Scientist: The target is a helicase associated domain-containing protein from uncultured Prevotella sp.: MDSIRDIGKNESKWLAHYNELLSYVEEHHQLPDKKKPDNRNLLNWWKYNRKCIKAGKLNADRLEKLRKINEMRYERITEF

The starting antibody Fv, numbered sequentially along each chain, is: VH: EVQLQQSGPELVQPGASVKISCKTSGYDFTSSPMHWVKQSHGKSLEWIGGILPSIGRTSYKQSFKDKATLTVDKSSSTAYMELNSLTSEDSAVYYCATLARRYWGQGTLVTVSA VL: DILLTQSPAILSVSPGERVSFSCRASQSVDFELHWFQQRINGSPRLLIEYIFYRASGIPSRFSGSGSGTDFTLTINSVESEDIADYYCQQSYSALWTFGSGTKLEIK

The two are predicted to dock like this:
């Protein structure tokens, strides 16, 4: 299996999670409910990517996409 | 290509109101909150509030809750901030910013004459 | 409010020198610490976001480091065009706060 094909599959999996979470936050302006077991994989994906940001290891393209999701959450502009 | 063009400087009397515009282009206006920031002469930046253009939801710093009103016009991709009951303490440069903190308008100087 | 304390208030250095700007937060801001440049009569310009990430078009002489409450912006070889005020900013809370700034002067 050549490395280009493997990179494409990894990117496709990452984008699938991204698009699923983006669609949810575009509609609801919050992350999925962490108490629902069906949301566990997507929220773990979100947490993993945040750990990569904290370590400085997330590539810039993926950072741009995560930033888009995060800025649409109403907790970023919610009153205190 | 992303551009935020703010309305021109304002010289106003105490007690008046002003409405500052921030016309945007080069991105999807509804994809990111618009933030507004105050900078008094010689001082740091102070966040006023933000608005999510897709649904019009607003958030304000407590000290600006009775001072500022944020609105949007999606058809013209323009955000607005109205400042009411102006005093000399409101004299400042006001900025709009979007796509998180990446793009800023040129600033609008508001001067409240005594 | 999360207070961001910048020190020193003024840095005066010669061209080509390495300079570092300090930002300390009153509580952890996790990784949500960003740096801005503001030239005289200019708008804020994003330099570094999320501690480490240079914004598009920012020269590689700018870098960021730190964690939690203590953060540093570094210019490894200062150029005359770097004369400006520098601010840190946090987005950990929805209430953005900015540091008081550090002015960079070139001898």
């Amino acid at each position: 299996m050549d490395s280009i094909r493997d990179i494409g599959k990894n990117e496709s999996k990452w984008l699938a999670h991204y698009n699923e979470l983006l669609s949810y936050v575009e509609e609801h302006h919050q992350l999925p409910d962490k108490k629902k077991p069906d949301n566990r994989n997507l929220l773990n994906w979100w947490k993993y990517n945040r750990k990569c940001i904290k370590a400085g290891k997330l590539n810039a393209d993926r950072l741009e996409k995560l930033r888009k999701i995060n800025e649409m959450r109403y907790e970023r502009i919610t009153e205190f | 290509e992303v551009q935020l063009q703010q309305s021109g400087p304002e010289l106003v009397q105490p007690g008046a109101s002003v409405k500052i515009s921030c016309k945007t282009s080069g991105y999807d206006f509804t994809s990111s909150p618009m933030h507004w920031v105050k900078q008094s002469h010689g001082k740091s930046l102070e966040w006023i509030g933000g608005i999510l253009p897709s649904i019009g939801r607003t958030s304000y710093k407590q000290s600006f809750k009775d001072k500022a009103t944020l609105t949007v016009d999606k058809s013209s991709s323009t955000a607005y901030m109205e400042l009411n009951s102006l005093t000399s303490e409101d004299s400042a440069v006001y900025y709009c910013a979007t796509l998180a903190r990446r793009y800023w308008g040129q600033g609008t100087l508001v001067t409240v004459s005594a | 409010d999360i207070l961001l304390t910048q020190s020193p208030a003024i840095l005066s250095v010669s061209p080509g020198e390495r300079v570092s700007f300090s930002c300390r937060a009153s509580q952890s801001v996790d990784f949500e610490l960003h740096w801005f440049q503001q030239r005289i009569n200019g708008s804020p310009r994003l330099l570094i976001e999320y501690i480490f990430y240079r914004a598009s078009g920012i020269p590689s002489r700018f870098s960021g480091s730190g964690s939690g409450t203590d953060f540093t912006l570094t210019i490894n070889s200062v150029e005359s065009e770097d004369i400006a005020d520098y601010y840190c900013q946090q987005s950990y809370s929805a209430l953005w706060t900015f540091g008081s700034g550090t002015k960079l002067e070139i001898k």

Colleague: All structures and binding effects here are inferred by computation, not measured.

Scientist: What does H:S59T do in the heavy chain's CDR-H2?

Colleague: It is predicted to be harmless but no improvement, so the start remains the running best. H:Ser59 hydrogen-bonds to the target backbone at Ile77 and Thr78, whereas threonine only grazes Ile77. The contacts don't explain why that loss is tolerated.

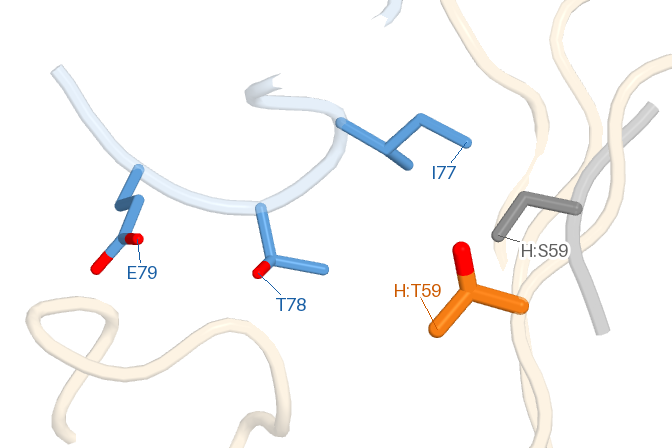
H:S59T, with the old side chain gray, the new one orange and target Ile77, Thr78 and Glu79 blue. Here and below, any dashes link polar atoms that lie close in one sampled model; a bond that most other predictions lack is treated as absent in the text.

Scientist: And L:D30W/F31Q, in the light chain's CDR-L1?

Colleague: Predicted affinity falls sharply, and the variant cannot be placed reliably. L:Asp30 formed salt bridges with target Arg50 and Lys54, while L:Phe31 lay against both and Ile53. Either loss could be responsible.

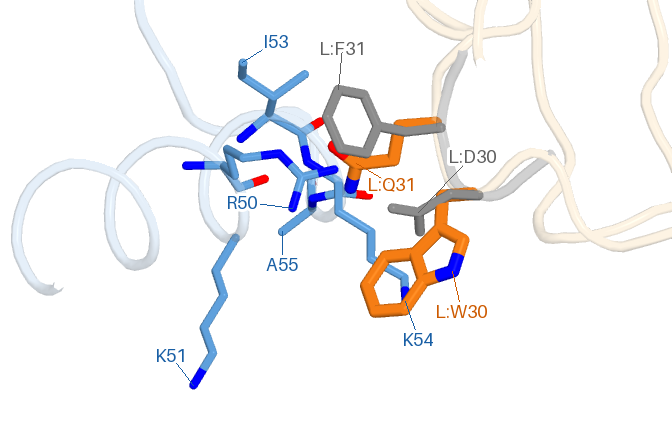
L:D30W/F31Q overlaid on the earlier pose, beside target Arg50, Ile53 and Lys54.

Scientist: How does L:Y53K fare in CDR-L2?

Colleague: The predicted effect is strongly negative, leaving the pose uncertain. The tyrosine covered target Gly56, Leu58 and Leu63 and hydrogen-bonded to the backbone of Lys57 and Leu58. A charged lysine probably suits those leucines poorly.

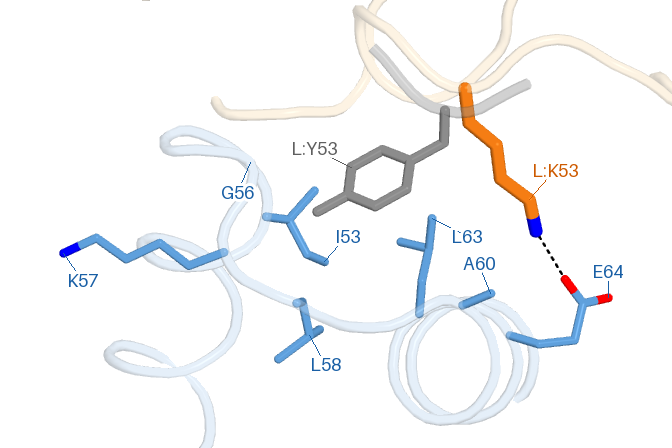
L:Y53K near target Gly56, Leu58 and Leu63.

Scientist: What about H:G50Y in CDR-H2?

Colleague: Predicted affinity rises greatly, making this the running best. Glycine hardly reached target Ile77, but tyrosine rests against it, plausibly filling a gap beside a hydrophobic side chain. Meanwhile H:Ile55 trades target His29 for Tyr74.

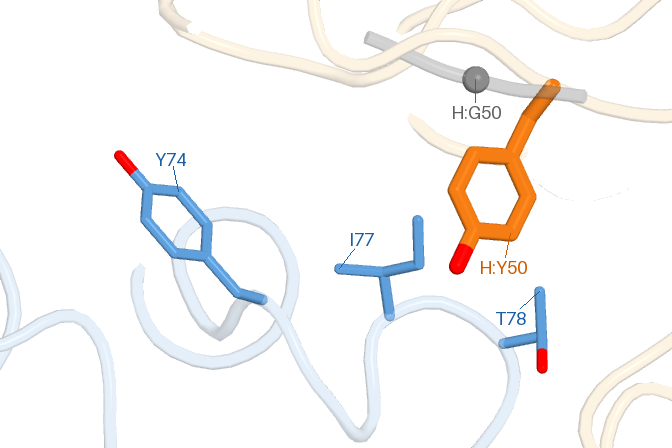
H:G50Y with target Tyr74, Ile77 and Thr78.

Scientist: On that background, what does L:D30I/E49M do?

Colleague: It is predicted to be very harmful, with no dependable pose. L:Asp30 paired with target Arg50 and Lys54, and framework L:Glu49 with target Arg67. Nonpolar replacements cannot make those salt bridges, though their separate costs are unknown.

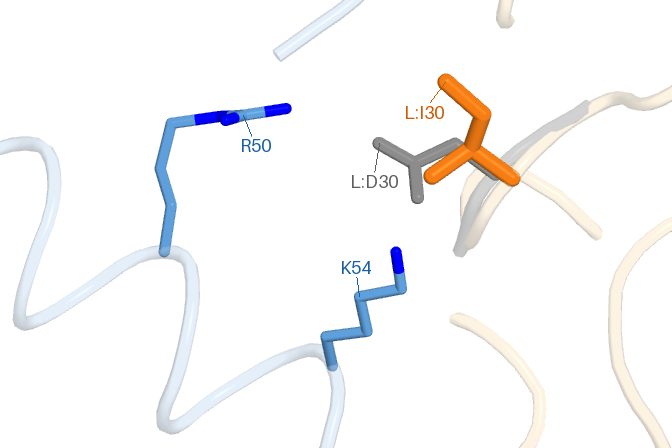
L:D30I superimposed on the earlier pose, near target Arg50 and Lys54.

Scientist: And L:F31K alone?

Colleague: Predicted affinity falls steeply, again without a trustworthy pose. The phenylalanine touched target Arg50, Ile53, Lys54 and Phe80. Lysine likely sacrifices that packing while bringing positive charge to an already positive helix.

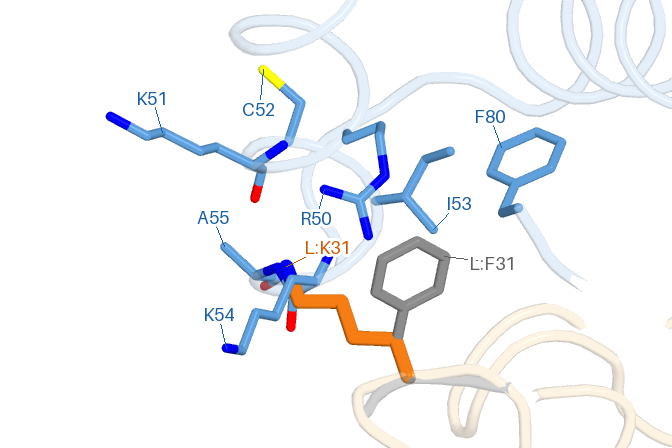
L:F31K laid onto the earlier pose, with target Arg50, Ile53, Lys54 and Phe80.

Scientist: What happens with L:F52A in CDR-L2?

Colleague: The mutation has a large negative predicted effect. The ring lay over target Gly56, and alanine keeps no stable contact. Glycine leaves its backbone exposed, so a broad, flat partner may cover it best.

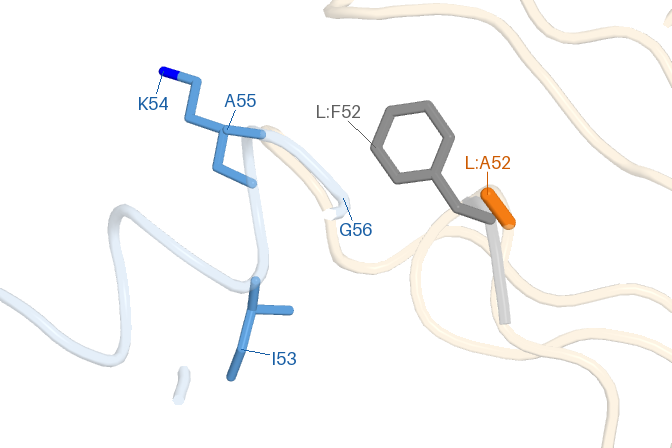
L:F52A beside target Ala55 and Gly56.

Scientist: How about H:S31K/P33Q in CDR-H1?

Colleague: The pair is predicted to be helpful and joins the running best. H:Ser31 scarcely met the target, whereas lysine forms a salt bridge with its Glu26 and touches Met72. H:Pro33 leaned on target Ile77; in a shifted pose, glutamine hydrogen-bonds to the backbone of Glu71 and Arg73. Unlike proline, it has a backbone NH to donate, but either mutation could supply the gain.

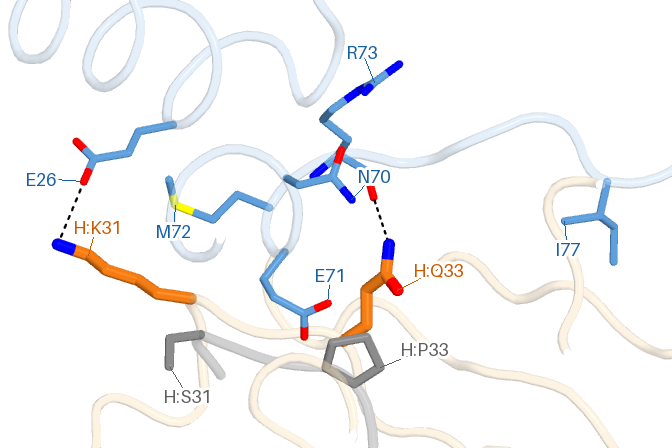
H:S31K/P33Q with target Glu26, Glu71, Met72 and Arg73.

Scientist: What follows from H:R57Y in CDR-H2?

Colleague: Predicted affinity falls. Both side chains contact target Tyr74, but H:Tyr50 and H:Thr58 lose their hold on it as H:Ile55 gains one. The extra ring may disturb its neighbors.

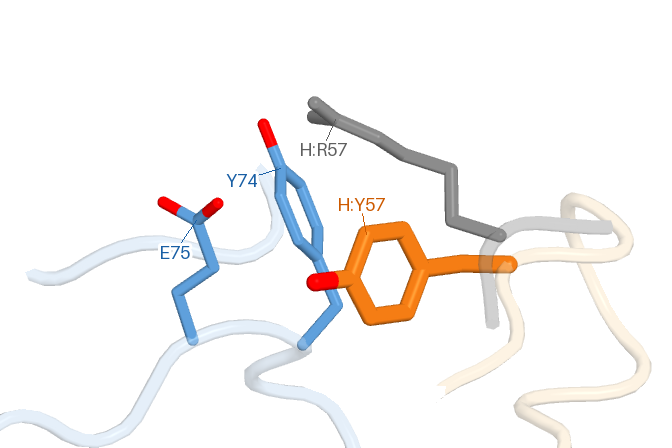
H:R57Y near target Tyr74 and Glu75.

Scientist: And H:S59Y with L:D30W/A94H?

Colleague: Together they are predicted to be harmful. H:Tyr59 loses serine's contact with target Ile77, and L:Trp30 gives up the salt bridge to target Lys54. In CDR-L3, L:His94 meets target Arg73 where alanine met Ile77. No single mutation can be blamed.

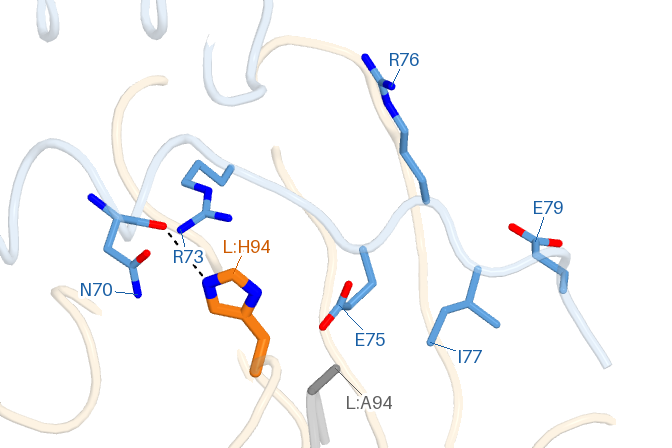
L:A94H among target Arg73, Glu75 and Ile77.

Scientist: What of H:R57K/R102H with L:A94R?

Colleague: The predicted effect is positive, and all three are carried forward. L:Arg94 exchanges alanine's contact with target Ile77 for a salt bridge to Glu75, despite nearby Arg73. In CDR-H3, H:His102 still touches target Arg67, losing a salt bridge to Glu64 but removing a close pairing of positive charges. H:Lys57 stays against target Tyr74. Better charge matching overall may explain the gain.

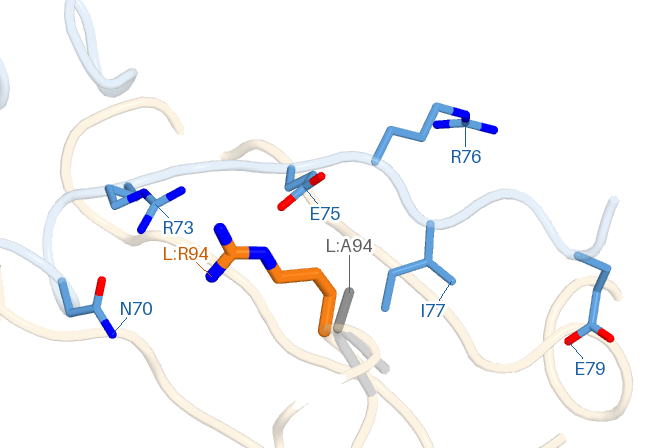
L:A94R with target Arg73, Glu75 and Ile77.

Scientist: How does H:I55A/L99Y/A100G compare, across CDR-H2 and CDR-H3?

Colleague: Predicted affinity falls below the running best. H:Ala55 loses most of isoleucine's packing with target His29 and Tyr74, and H:Gly100 loses alanine's with target Arg67 and Glu71. H:Tyr99, replacing a barely engaged leucine, hydrogen-bonds to target Glu64, apparently too little compensation.

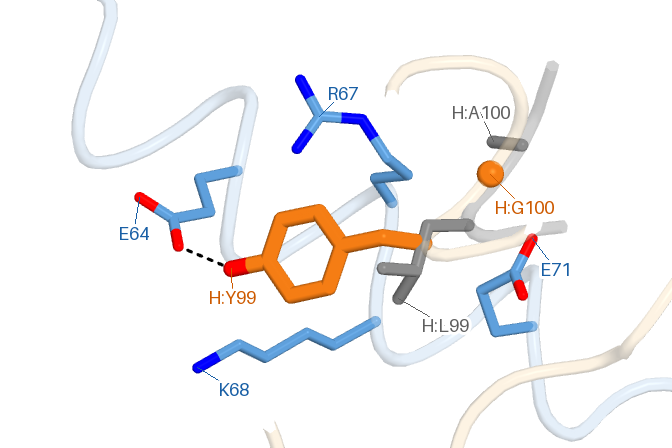
H:L99Y/A100G near target Glu64, Arg67 and Glu71.

Scientist: What does L:Y53G do?

Colleague: It is predicted to be harmful. Glycine loses tyrosine's packing and backbone hydrogen bonds around target Leu58. New contacts elsewhere, including L:Glu32 with target Arg76, seem unable to replace them.

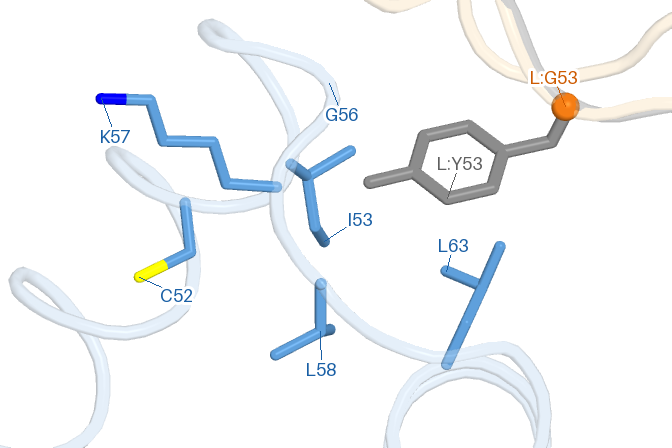
L:Y53G beside target Lys57, Leu58 and Leu63.

Scientist: And H:Q33P/S54A with L:F52N?

Colleague: This variant's predicted effect is negative. The pose moves, proline drops the hydrogen bonds to target Glu71 and Arg73, and L:Asn52 only brushes target Gly56, which the ring covered. Both losses could matter, while H:Ser54 had little contact to lose.

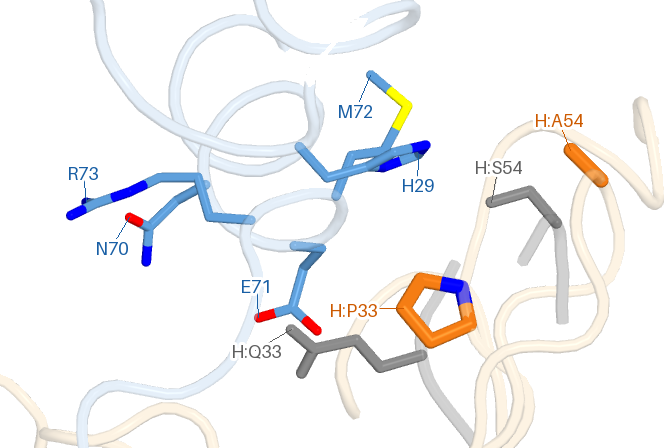
H:Q33P/S54A with target His29, Glu71 and Arg73.

Scientist: What about L:E49K in the framework?

Colleague: Predicted affinity falls a long way. The salt bridge to target Arg67 disappears, and lysine lies against Leu63 instead. Reversing the charge probably turns attraction to that arginine into repulsion.

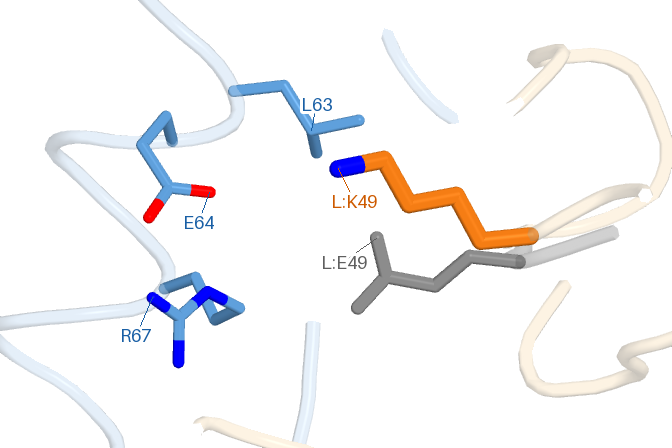
L:E49K near target Leu63, Glu64 and Arg67.

Scientist: How does H:L99S with L:Y50T/R94I fare?

Colleague: The combination is predicted to be very harmful. In CDR-L2, L:Thr50 keeps tyrosine's contact with target Ile53 but not Leu63. L:Ile94 still touches target Glu75, without the salt bridge. H:Ser99 is as peripheral as leucine was, so the light-chain losses seem the likelier causes.

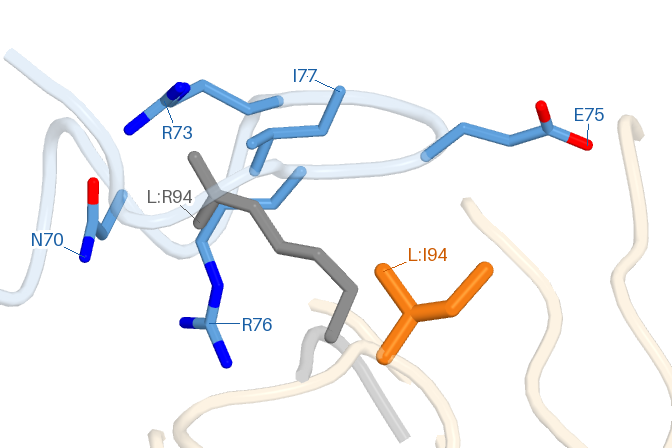
L:R94I beside target Arg73 and Glu75.

Scientist: What happens with H:Y50V/L52F and L:Y53N?

Colleague: Predicted affinity is about unchanged, so the running best stands. H:Val50 loses target Tyr74 and Glu75, and L:Asn53 retains only target Leu63. However, the pose shifts: H:Phe52 keeps target Tyr74 and swaps His29 and Met72 for Ile77, while H:Gln33 finds new backbone partners. That rearrangement may offset losing both tyrosines.

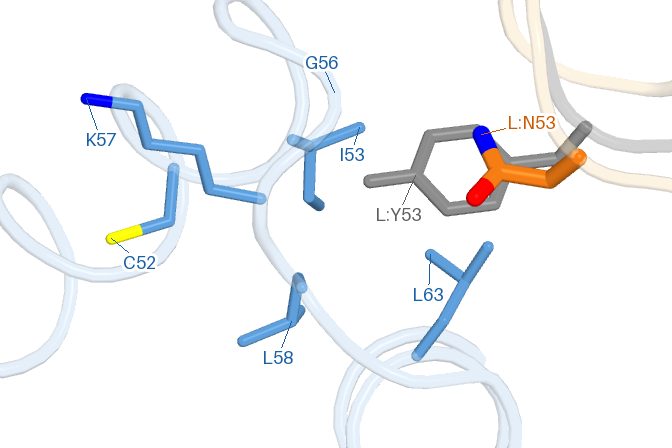
L:Y53N with target Gly56, Leu58 and Leu63.

Scientist: And L:F31Y/E49P?

Colleague: Here the predicted effect is strongly negative. L:Tyr31 preserves phenylalanine's packing and adds a hydrogen bond to target Arg50, but L:Pro49 abandons target Arg67. The lost salt bridge, or backbone strain from proline, is the more plausible cause, though the mutations aren't separated.

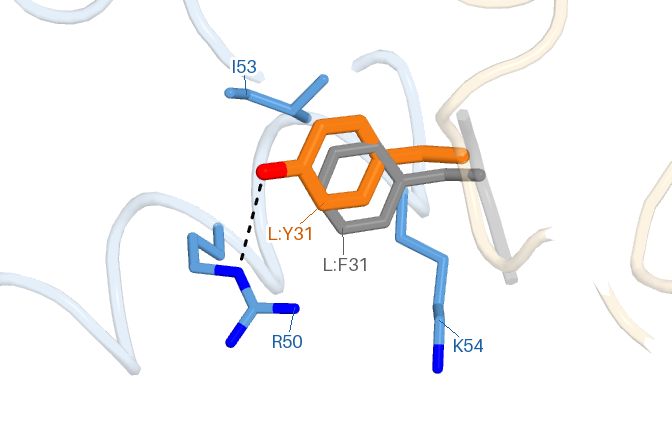
L:F31Y near target Arg50, Ile53 and Lys54.

Scientist: Which design is best overall?

Colleague: The one carrying H:S31K/P33Q/G50Y/R57K/R102H and L:A94R, with a confidently modelled interface and predicted affinity far above the start: VH: EVQLQQSGPELVQPGASVKISCKTSGYDFTKSQMHWVKQSHGKSLEWIGYILPSIGKTSYKQSFKDKATLTVDKSSSTAYMELNSLTSEDSAVYYCATLARHYWGQGTLVTVSA VL: DILLTQSPAILSVSPGERVSFSCRASQSVDFELHWFQQRINGSPRLLIEYIFYRASGIPSRFSGSGSGTDFTLTINSVESEDIADYYCQQSYSRLWTFGSGTKLEIK

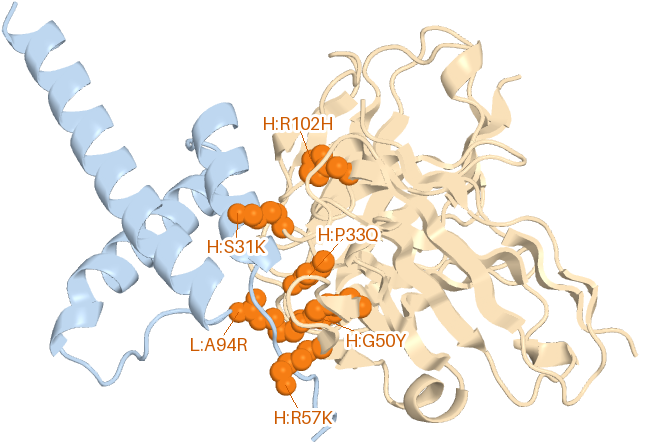
The final complex, with the target pale blue, the binder pale orange and side chains changed from the start as orange spheres.

Scientist: So what does this target want from a binder?

Colleague: The predictions favor aromatic coverage of the target from Arg50 to Leu63, supplied by L:Phe31, L:Tyr50, L:Phe52 and L:Tyr53. They also favor a ring near target Tyr74 and Ile77, best supported for H:Tyr50, although a rearranged interface can do without both it and L:Tyr53.

They favor complementary charges, most clearly L:Glu49 opposite target Arg67. Support for L:Asp30, H:Lys31 and L:Arg94, facing target Lys54, Glu26 and Glu75 respectively, comes only from combined mutations, as does that for H:Gln33 hydrogen-bonding to the target backbone.

They argue against lysine in place of L:Phe31, L:Glu49 or L:Tyr53, against removing those light-chain acids, and against shrinking interface rings without compensating packing.